Nanobody substitutions against ribulose-phosphate 3-epimerase

The target was a ribulose-phosphate 3-epimerase from Bilateria, an enzyme of the pentose phosphate pathway. The binder was a nanobody (VHH) of 120 residues.

Target sequence, which may be only part of the full protein: MASGCKIGPSILNSDLANLGAECLRMLDSGADYLHLDVMDGHFVPNITFGHPVVESLRKQLGQDPFFDMHMMVSRPEQWVKPMAVAGANQYTFHLEATENPGALIKDIRENGMKVGLAIKPGTTVEYLAPWANQIDMALVMTVEPGFGGQKFMEDMMPKAGANMIVSGSAIMRSDDPRAVINLLRNVCSEAAQKRSLDR

Starting nanobody: DVQLVESGGGLVQPGGSLRLSCAASGDVSRINIMGWYRQAPGKQRELVATIAPGDTTYYADSVKGRFTISRDNAKNTVYLQMNSLRPEDTAVYYCNAADVRAPGGPLDYWGQGTLVTVSS

Structure prediction before any mutation:
Amino acid sequence: MASGCKIGPSILNSDLANLGAECLRMLDSGADYLHLDVMDGHFVPNITFGHPVVESLRKQLGQDPFFDMHMMVSRPEQWVKPMAVAGANQYTFHLEATENPGALIKDIRENGMKVGLAIKPGTTVEYLAPWANQIDMALVMTVEPGFGGQKFMEDMMPKAGANMIVSGSAIMRSDDPRAVINLLRNVCSEAAQKRSLDR
Amino acid sequence: DVQLVESGGGLVQPGGSLRLSCAASGDVSRINIMGWYRQAPGKQRELVATIAPGDTTYYADSVKGRFTISRDNAKNTVYLQMNSLRPEDTAVYYCNAADVRAPGGPLDYWGQGTLVTVSS
Repeated sequence: MASGCKIGPSILNSDLANLGAECLRMLDSGADYLHLDVMDGHFVPNITFGHPVVESLRKQLGQDPFFDMHMMVSRPEQWVKPMAVAGANQYTFHLEATENPGALIKDIRENGMKVGLAIKPGTTVEYLAPWANQIDMALVMTVEPGFGGQKFMEDMMPKAGANMIVSGSAIMRSDDPRAVINLLRNVCSEAAQKRSLDR
Repeated sequence: DVQLVESGGGLVQPGGSLRLSCAASGDVSRINIMGWYRQAPGKQRELVATIAPGDTTYYADSVKGRFTISRDNAKNTVYLQMNSLRPEDTAVYYCNAADVRAPGGPLDYWGQGTLVTVSS
């Protein structure tokens, strides 16, 4: 039985000029949520999109899809309200991007969103501990995309209690995204069961 | 670079108390998370307590209610007050500090450790 593992494809490697259709394809293939990667060119050396695109997606996709906003931005405090107004459900910010994670968590919740807390590949998972009981999700980024990146991140999931998995290019480039999503969900559920039994 | 020096370890009877100190020196202005880990013989190092910006704290379940982490920013020093000590608290205690906002990724700093022995 699945233990509540949720698969959220990252749309970063999709056709960003046809983002609505790409998101619909993932939802129709069984994705549990959409992982929307926001990059500002300062926190990371790339720019993707912001809240105007998110608002358009919400209008196109309706109210039911869950939007997880992965905010790879240098001033995550600045975008909380704009993303809430745009129709985001979860605001996932980087621990490395703020001096006051506690205040940011409070602001996100006051704006009606769930809270995710992300760390870069080099950030020790234990640094999430002070906020672990205040967040809804922990996102632990893989060290490198494409490097035998089939290791599901099972070594990192249990410390954060996370049941949400982000997968990018494997799902988006597949001829059968449903099969990939189902495989990832099954692997996640098996890893969670093993860890529960090894306690 | 940041240097961490722990002190305050020693031998104590069960039920006793010790206060560990960790003094940070060097380029400490970038340090924002500090904490204590411990490693008992034959076991893996485990997180004991953390103090983060806004004095947000975390305690492992095994020490909650008995241990208190605090800091003095003027002295760049973090303390671990350990009360009601038990033999299973016997371990080398390590201070940890992190610059989680470092441009090339987080930088971790570790002290050399201080031994705490709780013997009956």

The site lay within two stretches of the target, L95 to A103 and G122 to Q134, each made up of helix and loop. Residues are numbered sequentially along each chain, so nanobody positions do not follow a standard antibody scheme. All structures and binding changes described here were computed, and none was measured in an experiment.

In each step, a script made one or more substitutions in the reference, meaning the best design up to that point, and the variant was compared with it. The starting nanobody was the first reference.

Step 1. Substituting Y to E at position 58, in CDR2, was predicted to weaken binding greatly. The tyrosine had rested against the target's A129, whereas the glutamate variant could not be placed on the target with confidence. An alanine offers only a small nonpolar surface, so replacing a broad ring with a carboxylate probably removed a useful contact and gave the new charge nothing to pair with. The reference was unchanged.

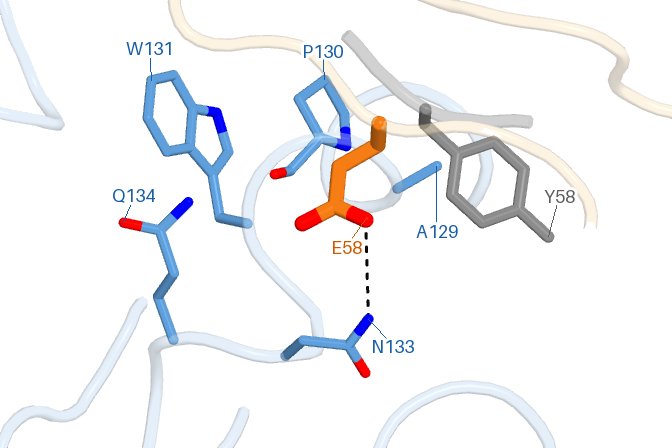
Y to E at position 58 near target A129, P130 and W131, with the old side chain in gray, the new one in orange and target residues in blue. The close-ups each come from a single predicted structure, whose polar contacts are dashed; only those that persist from model to model count as bonds in the text.

Step 2. V to P at position 100, in CDR3, made a much poorer predicted binder and was not kept. The valine had lain against the target's Y127, and with proline no reliable binding arrangement emerged. Proline is also nonpolar, but it restricts the backbone and lacks an amide hydrogen, so it may have disturbed the shape of the loop.

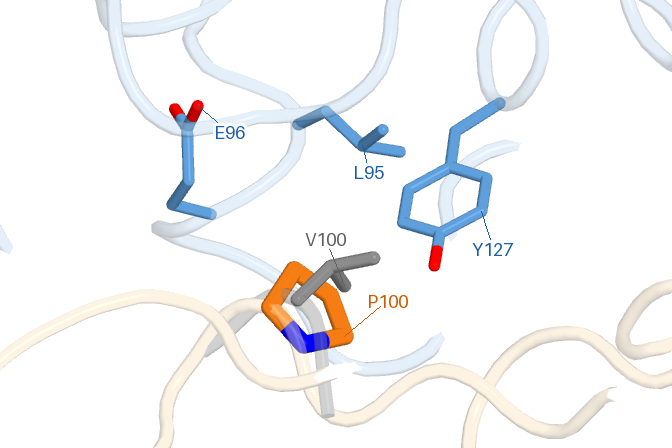
V to P at position 100, with target L95, E96 and Y127.

Step 3. With R to Q at position 101, also in CDR3, the modelled interaction got far weaker. The arginine had formed a salt bridge with the target's E99, hydrogen-bonded to the backbone of E96, and lain along E96, T98 and E99. The glutamine variant had no dependable placement. Glutamine can donate hydrogen bonds, but it is shorter and neutral, which likely made it a poor match for this acidic patch. Arginine stayed.

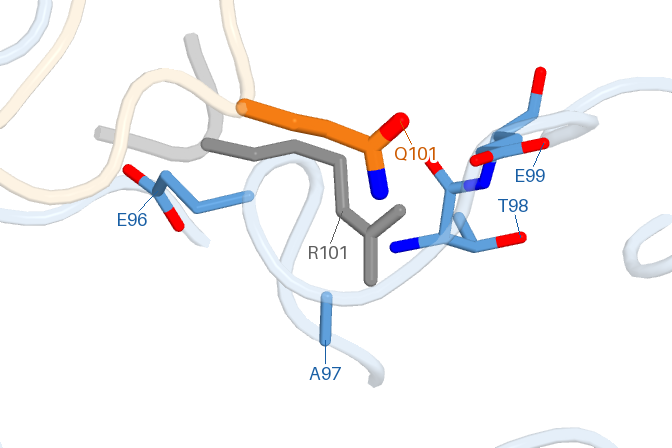
R to Q at position 101, beside target E96, T98 and E99.

Step 4. The substitution A to H at position 52, in CDR2, was predicted to weaken binding sharply and was dropped. The alanine's methyl group had fitted against the rings of the target's P130 and W131. With histidine, the model did not settle on a convincing complex. The simplest inference was that a larger, more polar side chain could not be accommodated in this close nonpolar contact.

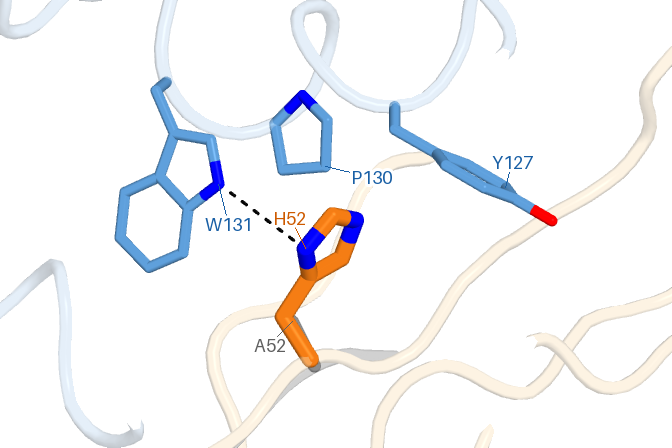
A to H at position 52, with target Y127, P130 and W131.

Step 5. D to R at position 108, in CDR3, gave a poorer predicted binder. The aspartate had made hydrogen bonds to the target's T124 and Y127 while also lying against Y127, and the arginine variant's position on the target was uncertain. A carboxylate readily accepts hydrogen bonds from hydroxyl groups such as those of threonine and tyrosine. Arginine is a donor, bulkier and opposite in charge, so it probably could not fill that role. The starting design remained the reference.

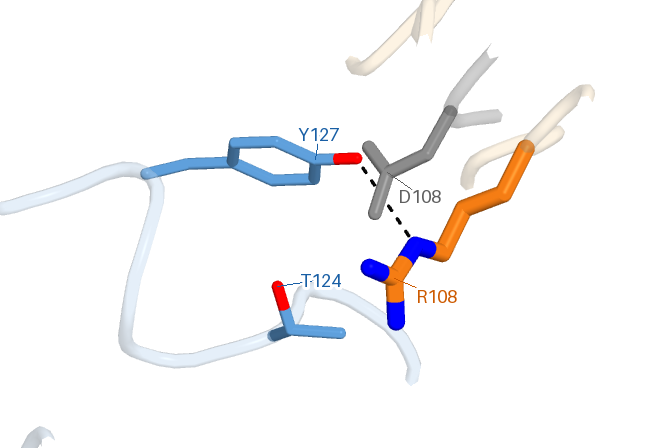
D to R at position 108, next to target T124 and Y127.

Step 6. D to E at position 108 was predicted to strengthen binding, and this variant became the reference. Like the aspartate, the glutamate hydrogen-bonded to the target's T124 and Y127 and lay against Y127. Elsewhere, the nanobody's framework residue Y37 lost its contact with the target's E126. The contacts alone did not explain the gain, although the extra methylene may have let the carboxylate reach its partners with less strain.

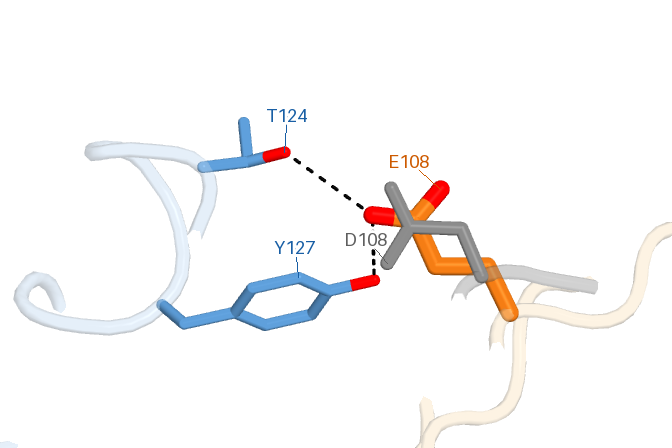
D to E at position 108, next to target T124 and Y127.

Step 7. After Y to R at position 58, the modelled interaction was much weaker, so the reference kept its tyrosine. The ring's contact with the target's A129 gave way to a complex that could not be modelled reliably. Since both a negative and a positive residue had fared badly here, the sign of the charge was unlikely to be the issue. This spot seemed to suit an uncharged, flat side chain.

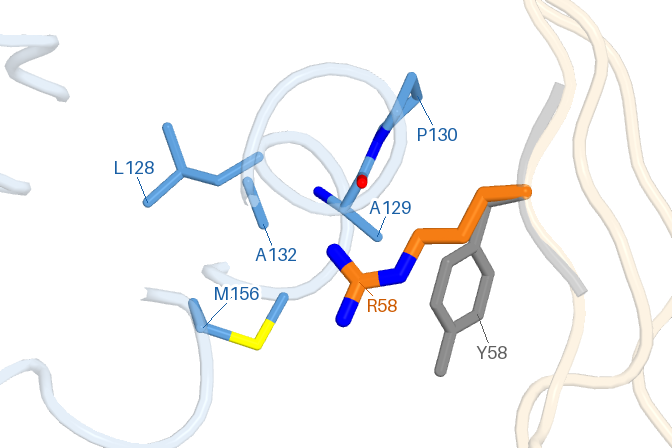
Y to R at position 58, with the variant laid onto the earlier design's pose near target L128, A129 and P130.

Step 8. T to N at position 56, in CDR2, and R to G at position 101 were made together, and the pair was predicted to weaken binding. The threonine had touched the target's P130 and W131; asparagine kept W131, left P130 and formed a hydrogen bond to Q134. Glycine gave up the arginine's salt bridge with E99 and its contact with T98, and only grazed E96. The surrounding interface shifted too. The nanobody's I33 moved from W131 to P130, its T50 lost P130, its P53 lost W131, and its V100 gained L95 and E96. The new contacts apparently did not make up for those lost, but the cost could not be divided between the substitutions. Neither was carried forward.

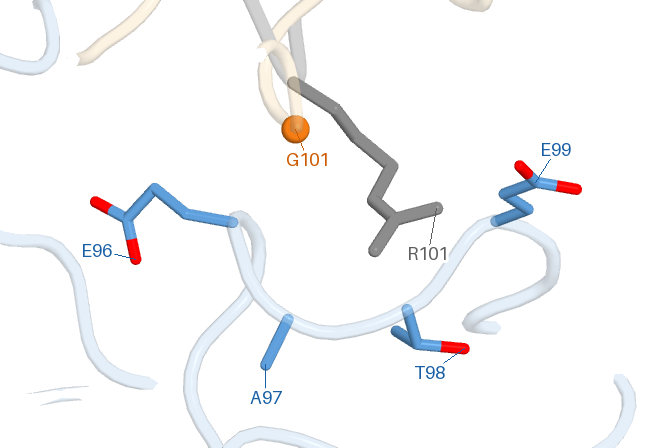
R to G at position 101, with target E96, T98 and E99.

Step 9. R to L at position 101 produced a far poorer predicted binder and was discarded. In the reference, the arginine ran along the target's E96, T98 and E99 and paired its charge with E99. No trustworthy complex was found with leucine. It could mimic part of the arginine's aliphatic stem, but a purely nonpolar side chain was presumably ill suited to a place beside glutamates.

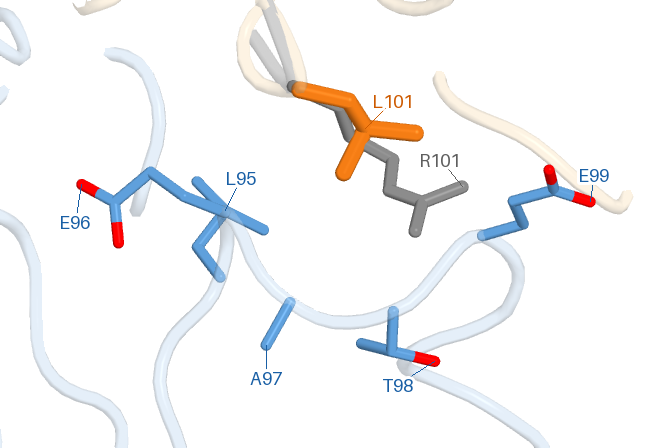
R to L at position 101, with target residues L95 to E99.

Step 10. R to H at position 101 was predicted to weaken binding severely, leaving the reference as it was. The salt bridge to the target's E99 and the contacts with E96 and T98 were replaced by an uncertain placement. Histidine is short and mostly uncharged at neutral pH. Alongside glutamine and leucine, it suggested that this position benefited from both reach and positive charge. The glycine variant of step 8 had still docked, however, so the salt bridge was not essential to forming a modelled complex.

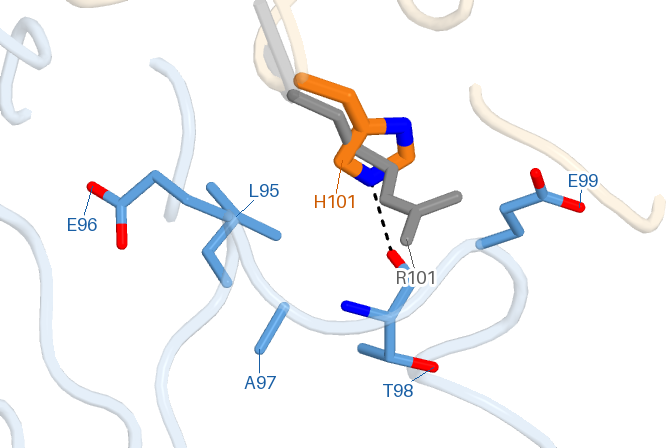
R to H at position 101, with target residues L95 to E99.

Step 11. The variant combining I to L at position 33, in CDR1, with Y to I at position 58 was a much poorer predicted binder. The original I33 had sat against the target's Y127 and W131, and the original Y58 against A129. With both replaced, the nanobody had no well-defined position. Both new residues were hydrophobic, which hinted that shape mattered as well: leucine branches differently from isoleucine, and isoleucine lacks a flat ring. Either change could have been responsible, and both were set aside.

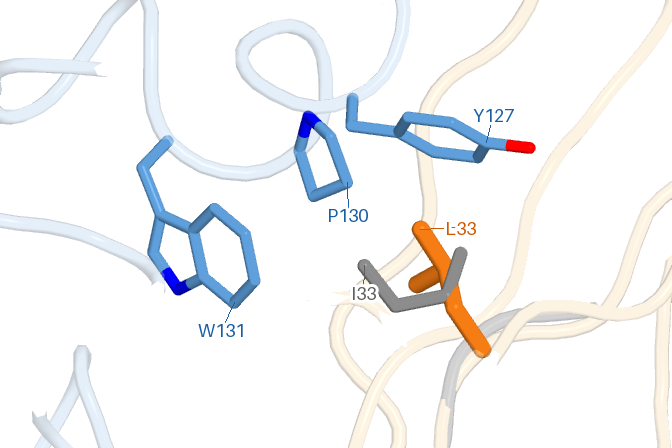
I to L at position 33, with the variant laid onto the earlier design's pose beside target Y127, P130 and W131.

Step 12. With P to L at position 106, in CDR3, the modelled interaction got stronger. The proline had touched the target's G122 and T123, while the leucine touched T123 and reached Y127. The nanobody's V100 also gained a contact with the target's L95, although its E108 lost the hydrogen bond to T124. More nonpolar contact around Y127, perhaps helped by a freer backbone, plausibly outweighed that loss. This variant, carrying L106 and E108, became the reference.

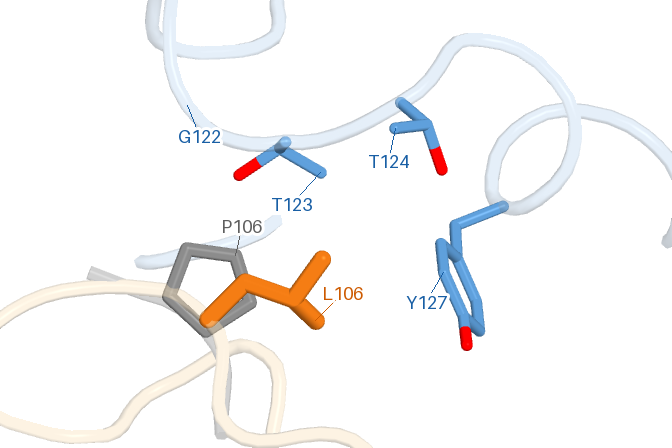
P to L at position 106, with target G122, T123, T124 and Y127.

Step 13. V to E at position 100, together with E to D at position 108, was predicted to weaken binding by a wide margin. The valine had nestled against the target's L95 and Y127, and E108 had hydrogen-bonded to Y127 and lain against it. The variant could not be docked convincingly. Aspartate at 108 had supported a complex in the starting design, so suspicion fell mainly on the new charge at 100, in a nonpolar spot close to the target's E96. That substitution was not tested alone, and neither was kept.

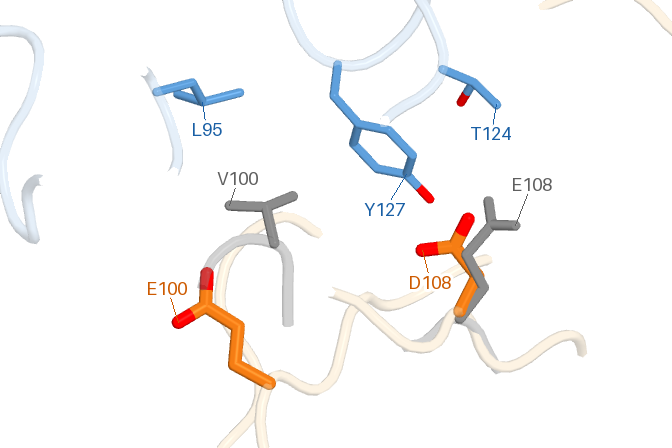
V to E at position 100 and E to D at position 108, with the variant laid onto the earlier design's pose near target L95, T124 and Y127.

Step 14. P to M at position 53 and T to I at position 56, both in CDR2, together made a poorer predicted binder. The proline had only brushed the target's E99 and W131, and the methionine made contact with N100 instead. Isoleucine kept the threonine's contact with P130 but lost W131. The nanobody's I33 again moved from W131 to P130, and its T50 lost P130. Reduced contact with W131 echoed step 8 and may have contributed to both results, though position 56 was never changed alone. The reference did not change.

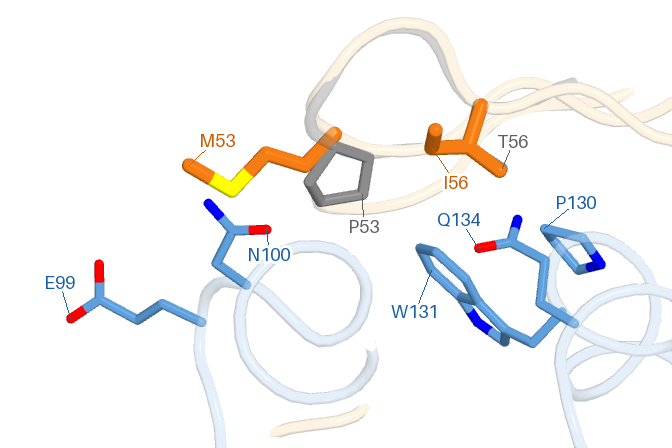
T to I at position 56 and P to M at position 53, with target E99, N100, P130 and W131.

Step 15. Y to F at position 58 left predicted binding about the same, and the tyrosine was retained. Phenylalanine rested against the target's A129 just as tyrosine had. The hydroxyl therefore appeared dispensable, and comparison with the glutamate and arginine variants pointed to the aromatic ring as the useful part.

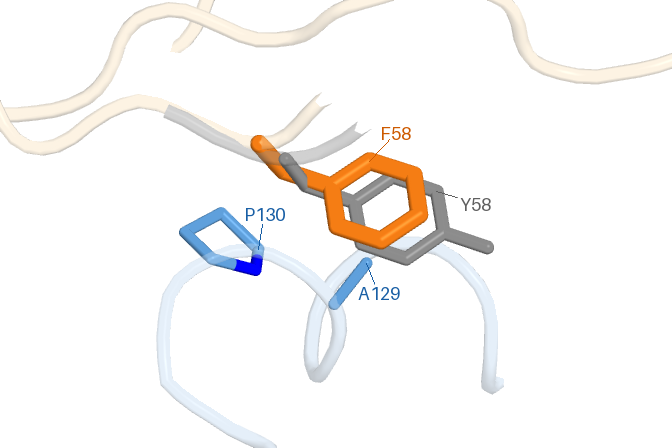
Y to F at position 58, beside target A129 and P130.

Step 16. M to T at position 34, in CDR1, combined with G to E at position 54, in CDR2, was predicted to strengthen binding. Position 34 made no lasting contact with the target as either residue. The glycine had made none either, but the glutamate lay against the target's N100 and G102 and hydrogen-bonded to the backbone of G102 and A103. These last two residues sit near the start of a helix, where free backbone amides and the helix dipole favor a carboxylate. This was the likelier source of the gain, but an indirect effect of T34 could not be excluded. Both substitutions entered the reference.

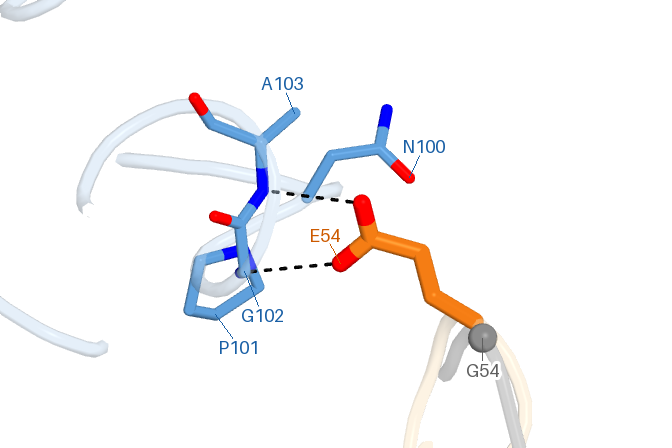
G to E at position 54, with target N100, P101, G102 and A103.

The design from step 16 was the best overall. It differed from the start by M to T at position 34, G to E at position 54, P to L at position 106 and D to E at position 108. It was a far better predicted binder than the starting nanobody, and its interface was modelled with confidence.

Final nanobody: DVQLVESGGGLVQPGGSLRLSCAASGDVSRINITGWYRQAPGKQRELVATIAPEDTTYYADSVKGRFTISRDNAKNTVYLQMNSLRPEDTAVYYCNAADVRAPGGLLEYWGQGTLVTVSS

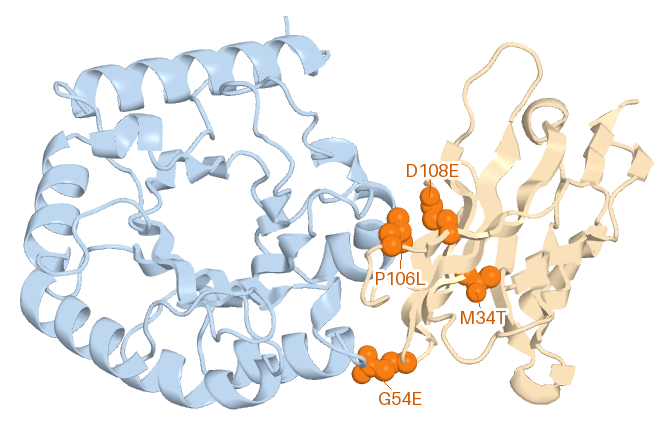
The whole final complex, with the target in pale blue, the nanobody in pale orange and the side chains that differ from the start as orange spheres.

Overall, the predictions favored a binder that closely covered the target's Y127, A129, P130 and W131. Around Y127, that meant nonpolar side chains at nanobody positions 33, 98, 100 and 106, with leucine preferred to proline at 106, and hydrogen bonds from N96 and an acidic residue at 108, preferably glutamate. Against P130 and W131, the favored designs kept a small alanine at 52, flanked by T50, P53 and T56, while A129 was best met by tyrosine or phenylalanine at 58. The nanobody's framework L47 added a contact with the target's E126.

Along the other stretch of the site, the predictions favored arginine at 101 facing the target's E96 and E99 and, on the evidence of a paired substitution, glutamate at 54 facing the backbone of G102 and A103. They argued against charge at 58, a bulky polar residue at 52, proline at 100, arginine at 108 and shorter, uncharged residues at 101. Less certainly, they also argued against an acidic residue at 100 and against changes that drew the binder away from W131.